# Substitutions in a minibinder against a Gordonia crystallin domain protein

A tryptophan on a loop is the landmark of this site on the Streptomyces killer toxin-like beta/gamma crystallin domain-containing protein from Gordonia amarae. Every structure and every judgment about binding here was predicted by computation, not measured.

Target sequence: MSNRITRLKRAAVLGTAGLLAAGTVALGGGATAQAYPYDGFPGGRYCVSQNVIKAETNASQVLICRVPGSSQYVYKGKGKRNGLWVTIWNVNRYGNTFWAYNNGYSYRISPANLTIRNPQGAVISREYWWYYRQSGW

Starting binder, a helical chain of 73 residues: DFFKSFKFSEDIFLFLKEIMSDGDTAEEVKKILEKYYKGKGFKSPEEFIKFLKKNPKELAKFFQELINELKKQ

Computed backbone of the complex, before any changes:
Amino acid sequence: MSNRITRLKRAAVLGTAGLLAAGTVALGGGATAQAYPYDGFPGGRYCVSQNVIKAETNASQVLICRVPGSSQYVYKGKGKRNGLWVTIWNVNRYGNTFWAYNNGYSYRISPANLTIRNPQGAVISREYWWYYRQSGW
Amino acid sequence: DFFKSFKFSEDIFLFLKEIMSDGDTAEEVKKILEKYYKGKGFKSPEEFIKFLKKNPKELAKFFQELINELKKQ
């Protein structure tokens, strides 16, 4: 994120969304230890702050990131079939398991799998990790 | 307990920049920001951001309230 200061200057001269919408930041590997492949997925999304969970199934890529300066988390997930990322802010931790809630659906992230439930509570997907890394809380 | 450091303030602004790249999240953040700066009596978002950059405790307070609102989705 070698352009972050320049992008912040540009954002300051725009309206509300433009003030904070600094556009795509060019990824620059420098002397700064940029850990984007480690803290995220190449060509995809990453944790700007602490990565807590990085995990992948045949169908999904999942990140749990800690929100800066807090005990709160954000979930970022990609469905590989449609290629779309979703960001979920309603995330709670219970032990080594995270629950993300979006529009009545729940996403349970445990060391073994990703379990998705519909608003009625029925399991509609269970995907077992082939890669799972927990690197903080 | 990192609310007072310059690095913590920089980390908050970098995090905000990243979430603004998600168009749906950006629209929600815009709505929340407009509500807050107008409710605080600022005349523009630029004036409010300038204030937050100089006031780390206020930045932390705004950031926590922003996250709380985003969790309500």

In the starting model, binder helices 1 and 4 lay against the target's Trp89, Val67 and Pro68, while acidic binder side chains paired with its Arg45 and Lys76. Each candidate was built from and compared with the reference, the best design up to that point. Substituted residues always belong to the binder, and their contact partners to the target.

## L14Q + L33Q + P45L + K71Y

Binder Leu14 grazed Val48, Leu33 lay against Thr16 and Leu20, Pro45 met Leu19, and Lys71 rested on Trp89 while hydrogen bonding to Gln72. The candidate was a poorer predicted binder and could not be placed reliably. Losing the lysine's contacts may have mattered, but no substitution could be singled out.

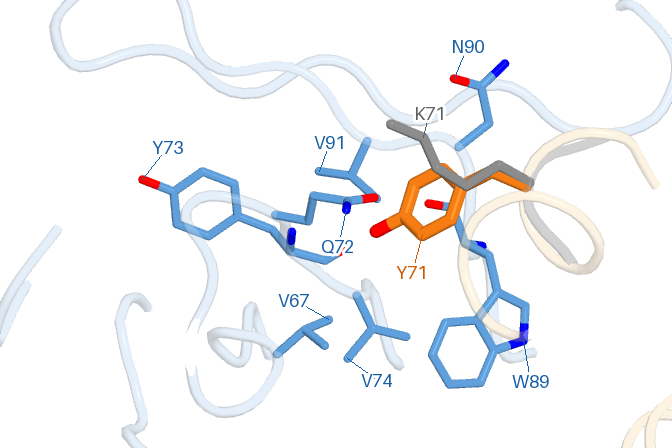
K71Y overlaid on the reference pose near Gln72 and Trp89, with the old side chain gray, the new one orange and target residues blue. Here and below, any dashes link polar atoms that lie close in one sampled model; a bond that most other predictions lack is treated as absent in the text.

## E10Y + S21Q

Neither Glu10 nor Ser21 of helix 1 had a steady partner. Replacing them gave a better predicted binder, which became the reference. In a shifted pose, Tyr10 lay against Leu27 and Gln21 brushed Arg45. The added nonpolar contact may have helped.

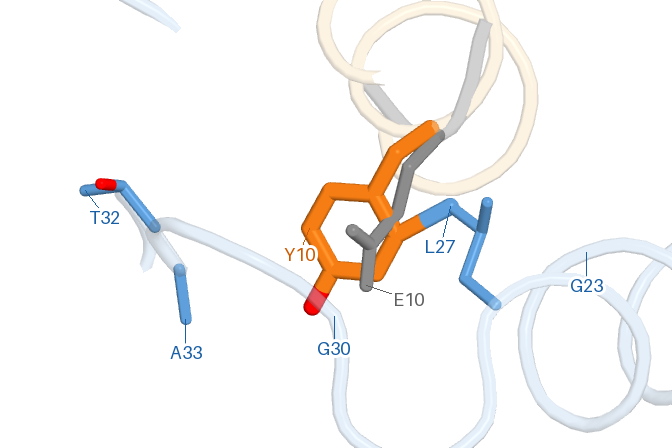
E10Y near target Leu27, with the old binder overlaid on the new pose.

## F6K + L70A

Binder Phe6 only skimmed Gly30, whereas Leu70 in helix 4 leaned on Trp89. This candidate was a much poorer predicted binder, with no dependable pose. Alanine probably could not cover the indole ring as leucine had, though a charge replacing Phe6 might also have disturbed the fold.

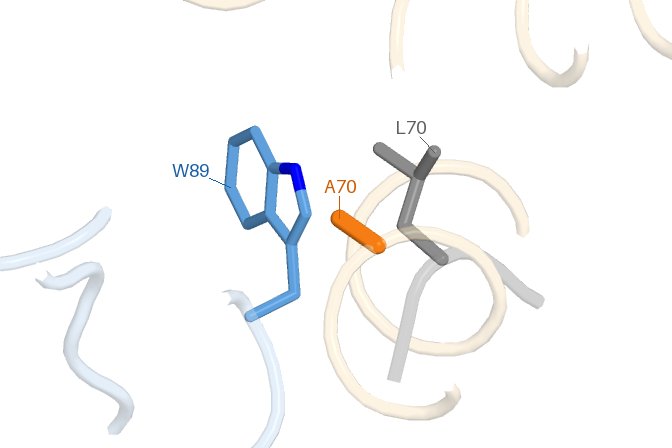
L70A overlaid on the reference pose beside target Trp89.

## E18Q + E27Q

Binder Glu18 formed salt bridges with Arg45 and Lys76 and touched Val48; Glu27 barely reached Lys9. The pair yielded a poorer predicted binder. As the pose shifted, Gln18 met Tyr46 and Val48 and hydrogen bonded to Lys76 and the Tyr46 backbone, while Gln27 had no partner. Removing negative charge here, with nothing to replace it, was the likely cost.

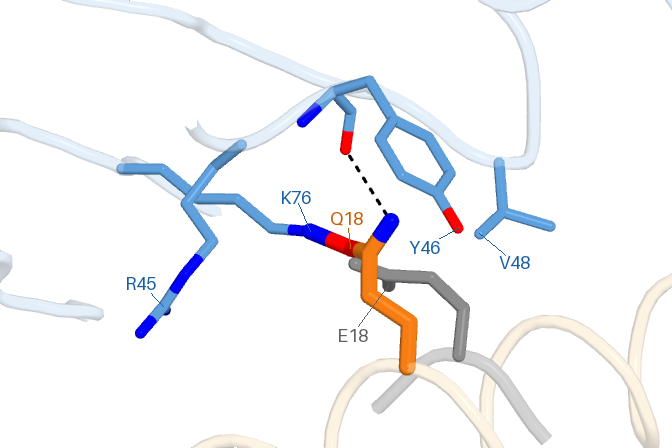
E18Q among target Arg45, Tyr46, Val48 and Lys76.

## L16P + T25H

Leu16 in helix 1 lightly touched target Leu19, and the binder's loop residue Thr25 sat on Trp89. The result was a poorer predicted binder. Pro16 made no steady contact, His25 lay on Thr87, and the shifted binder lost its contact between Phe15 and target Pro68. Proline lacks a backbone NH and may have distorted the helix.

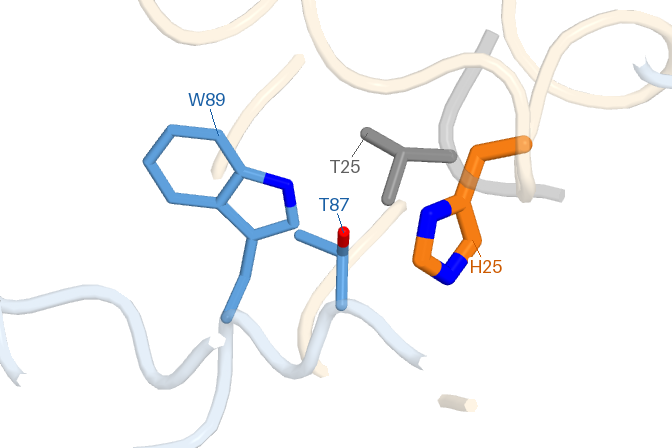
T25H beside target Thr87 and Trp89.

## F8R + T25A + I49V + L70N

Binder Phe8 grazed Pro68 and Gly69, Ile49 contacted Leu19, and both Thr25 and Leu70 touched Trp89. A much poorer predicted binder emerged, and its position on the target was uncertain. Altering both of these tryptophan contacts plausibly contributed.

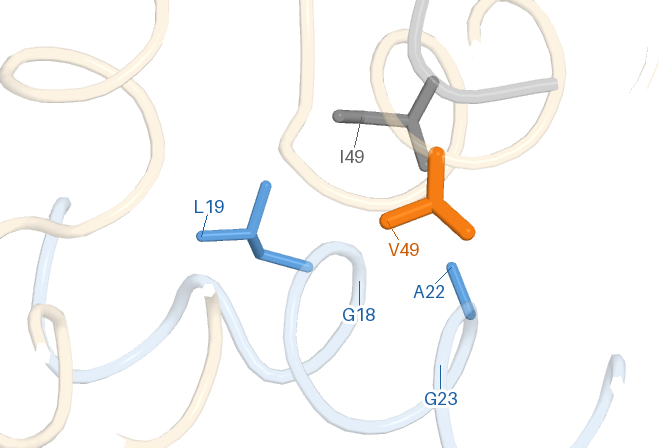
I49V overlaid on the reference pose near target Leu19.

## Y10F + Q73Y

Binder Tyr10 rested on Leu27, and the terminal Gln73 just reached Trp89. The candidate was a poorer predicted binder that lacked a trustworthy pose. The contacts did not explain this, since phenylalanine retains tyrosine's ring.

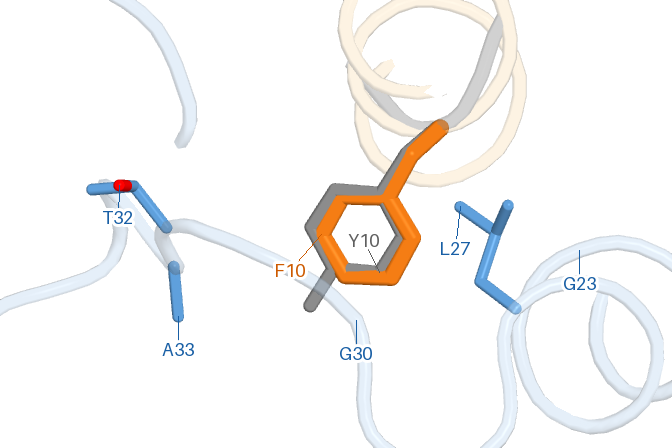
Y10F overlaid on the reference pose near target Leu27.

## L16I + G23E

Binder Leu16 had only a glancing contact with Leu19, and Gly23 in the following loop had no steady one. These substitutions made a better predicted binder and were kept. Ile16 settled against Leu20, while Glu23 had no consistent partner in this comparison. The pose shifted, bringing binder Phe15 onto Val48 and Glu18 against Arg45 and the Tyr46 backbone, so the benefit may have come from reseating helix 1.

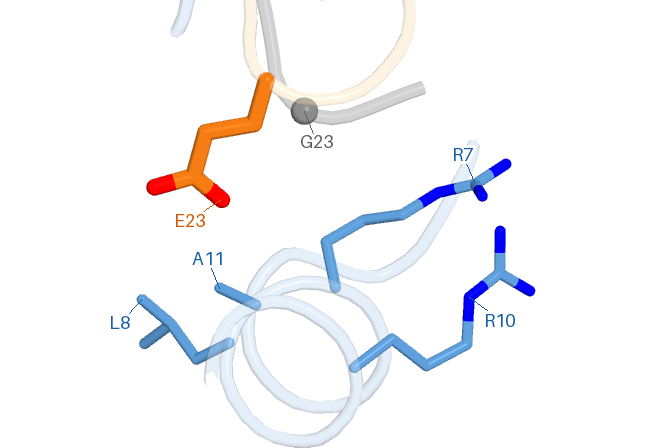
G23E near target Arg7, Leu8 and Arg10.

## L14I + F63A

Binder Leu14 lay on Val48, and Phe63 in helix 4 covered Val67 and Pro68. Changing both produced a poorer predicted binder. Ile14 reached Val48, Ser49 and Pro68, but Ala63 lost touch with the target, and binder Phe15 slipped off Val48, Pro68 and Val74. The missing ring probably left this nonpolar patch poorly filled.

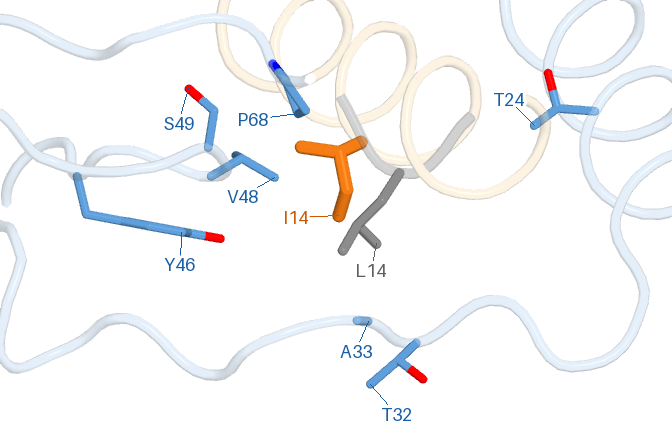
L14I beside target Val48, Ser49 and Pro68.

## I19E + E27W

Binder Ile19 pressed against Trp89, while Glu27 had no steady partner. The candidate was a much poorer predicted binder, and no convincing arrangement was found. Burying a carboxylate against an indole means stripping away its water, a likely penalty, although Trp27 could have contributed.

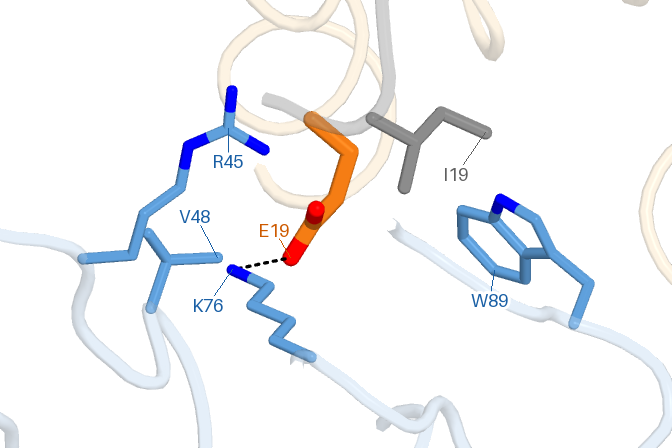
I19E near target Val48 and Trp89.

## Q21L + L33M

Binder Gln21 brushed Arg45 and Tyr46, and Leu33 brushed Leu20. Together these substitutions gave a much poorer predicted binder. It adopted a different pose, with Leu21 on Tyr46 and Val48 and Met33 just touching Gly15. The new nonpolar surface may have encouraged a less favorable way of docking.

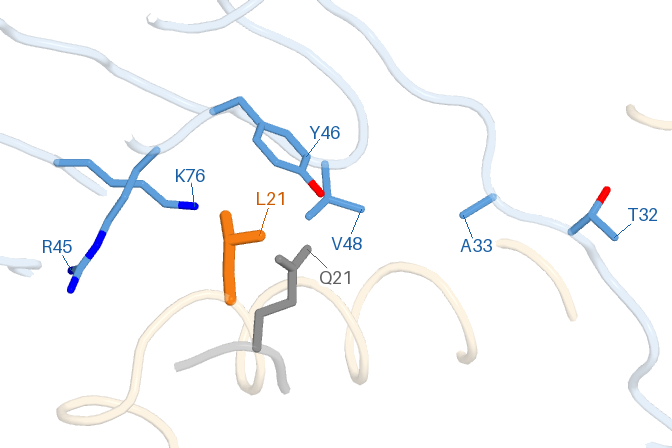
Q21L near target Arg45, Tyr46 and Val48.

## D24Y + E46I

The binder's loop residue Asp24 had no lasting contact, and Glu46 in helix 3 touched Leu19. This too was a much poorer predicted binder, without a well-defined pose. The old contacts offered little explanation, though both changes removed negative charge from a binder facing a basic target.

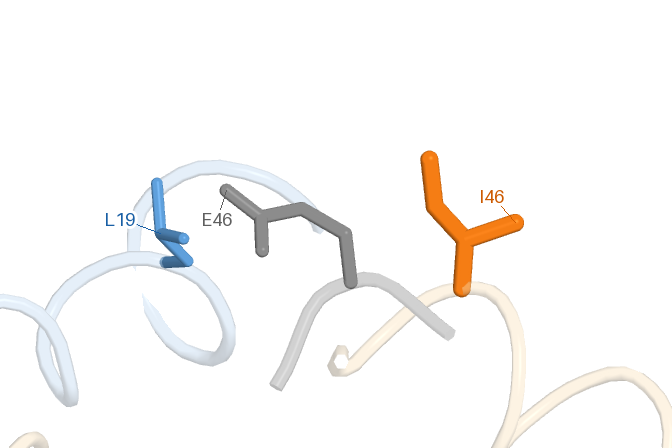
E46I overlaid on the reference pose beside target Leu19.

## D11E + L14D

In helix 1, Asp11 barely reached Val48 and Pro68, while Leu14 rested on Val48. The candidate was a better predicted binder and took over as the reference. Glu11 hydrogen bonded to Ser49 and lay against Pro68, and Asp14 still touched Val48. Glutamate's extra methylene probably supplied useful reach, though the substitutions were not tested separately.

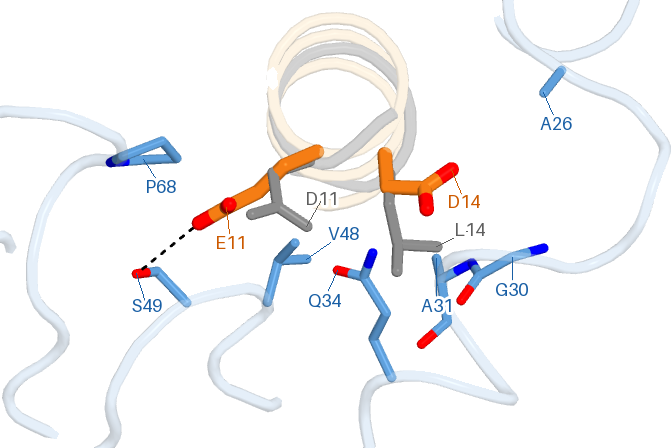
D11E and L14D near target Val48, Ser49 and Pro68.

## F8V + Q21R + I49V + F63N

Binder Phe8 lay on Pro68 and Gly69, Phe63 on Val67 and Pro68, and Gln21 on Arg45; Ile49 had no steady partner. The combination was a much poorer predicted binder whose placement remained unresolved. Losing both rings around Pro68 was a plausible cause, as was repulsion between Arg21 and target Arg45.

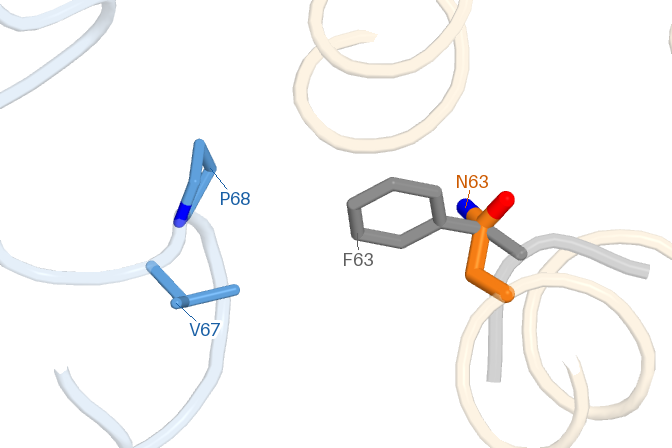
F63N beside target Val67 and Pro68.

## E23P + K30I + I49L + F63V

In this reference, binder Glu23 formed a salt bridge with Arg10, Lys30 skimmed Val13, Thr16 and Ala17, Ile49 made no regular contact, and Phe63 covered Val67 and Pro68. Again the candidate was a much poorer predicted binder with no reliable pose. Valine may have been too small to replace the ring, and proline could not preserve the salt bridge.

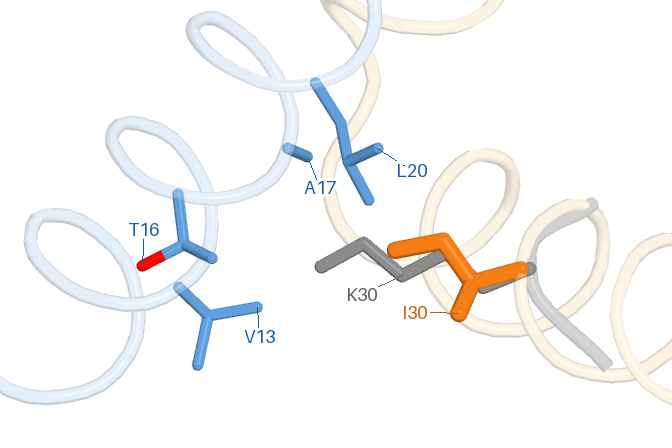
K30I overlaid on the reference pose near target Val13, Thr16 and Ala17.

## E18V + I19L + D22E + I67V

Binder Glu18 bridged to Arg45 and Lys76 and contacted Tyr46 and Val48, while Asp22 hydrogen bonded to Thr87. Ile19 and Ile67 both touched Trp89, and Ile67 also met Val67. The candidate was a better predicted binder, so all four substitutions were carried forward.

In the shifted pose, Val18 lay on Tyr46 and Val48, Leu19 stayed on Trp89, and the binder's Val67 only grazed target Val67 and Gln72. Glu22 took over both salt bridges, and binder Asp24 also paired with Arg45. This suggested why position 18 could now give up its charge, unlike in E18Q: a neighboring acid had replaced it.

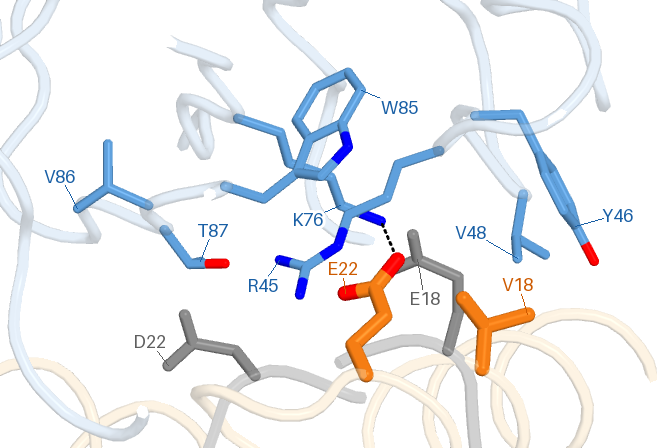
E18V and D22E near target Arg45, Tyr46, Val48 and Lys76.

## F15R + L19M

Binder Phe15 sat among Val48, Val67, Pro68 and Trp89, with Leu19 also on Trp89. Substituting them gave a poorer predicted binder. In a different pose, Arg15 touched Val67 and Ser70 and hydrogen bonded to the Pro68 and Gly69 backbone, while Met19 met Val67 and Trp89. Those polar bonds apparently did not make up for the central aromatic ring.

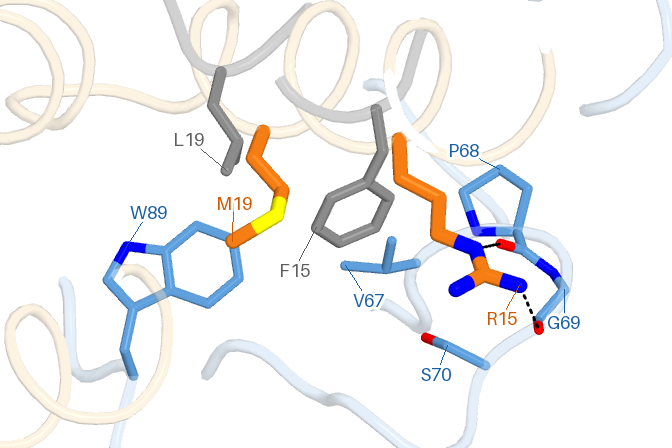
F15R and L19M near target Val67, Pro68 and Trp89, with the old binder overlaid on the new pose.

## L19V + L70V

Both binder leucines rested against Trp89. The double substitution left a much poorer predicted binder that could not be positioned with confidence. Valine is nonpolar but shorter and less suited to helices, so it probably could not maintain the same fit.

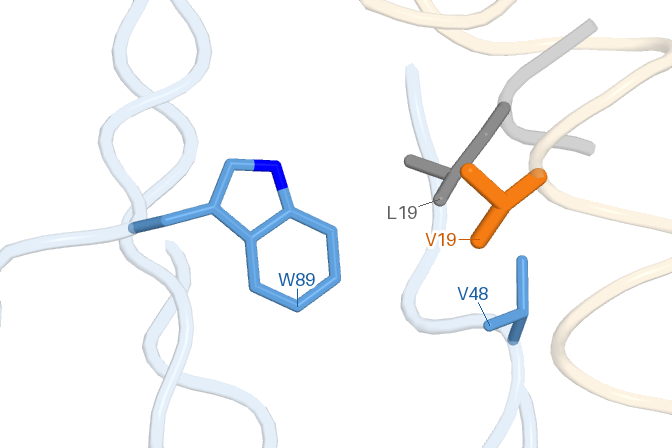
L19V near target Val48 and Trp89.

## The final design

The best design came from E18V + I19L + D22E + I67V and retained E10Y + S21Q, L16I + G23E and D11E + L14D. It was a much better predicted binder than the start, with a confidently modelled interface.

Final sequence: DFFKSFKFSYEIFDFIKVLMQEEDTAEEVKKILEKYYKGKGFKSPEEFIKFLKKNPKELAKFFQELVNELKKQ

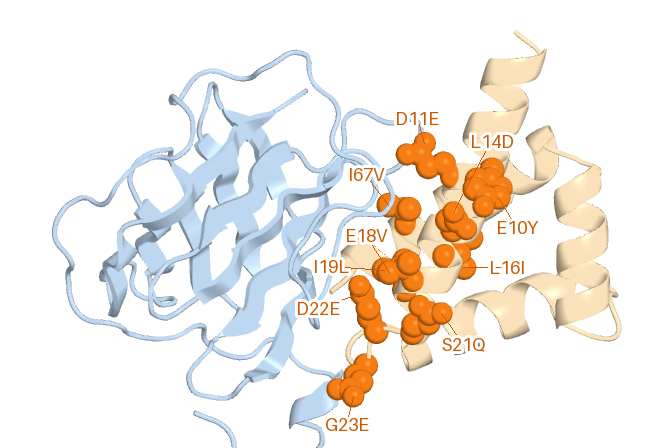
The final complex, with the target pale blue, the binder pale orange and side chains that differ from the start as orange spheres.

## What this target wants from a binder

Because substitutions always came in groups, the preferences at single positions remain inferences. The predictions favored a nonpolar center, with binder Phe15 among target Val48, Val67, Pro68 and Trp89. Leucine or isoleucine at binder position 19 and leucine at 70 suited Trp89, joined by Lys71, which also hydrogen bonded to Gln72. Binder Phe8 and Phe63 covered Pro68, and Val18 fitted against Tyr46 and Val48.

Around that center, the predictions favored acids. Binder Glu22 paired with Arg45 and Lys76, Asp24 engaged Arg45 and Thr87, Asp14 hydrogen bonded to Tyr38, and Glu11 lay against Ser49 and Pro68.

They disfavored smaller or charged replacements at binder positions 19 and 70, loss of the rings at 8, 15 and 63, proline within helix 1, and removal of the acid facing target Arg45 and Lys76 unless another took its place.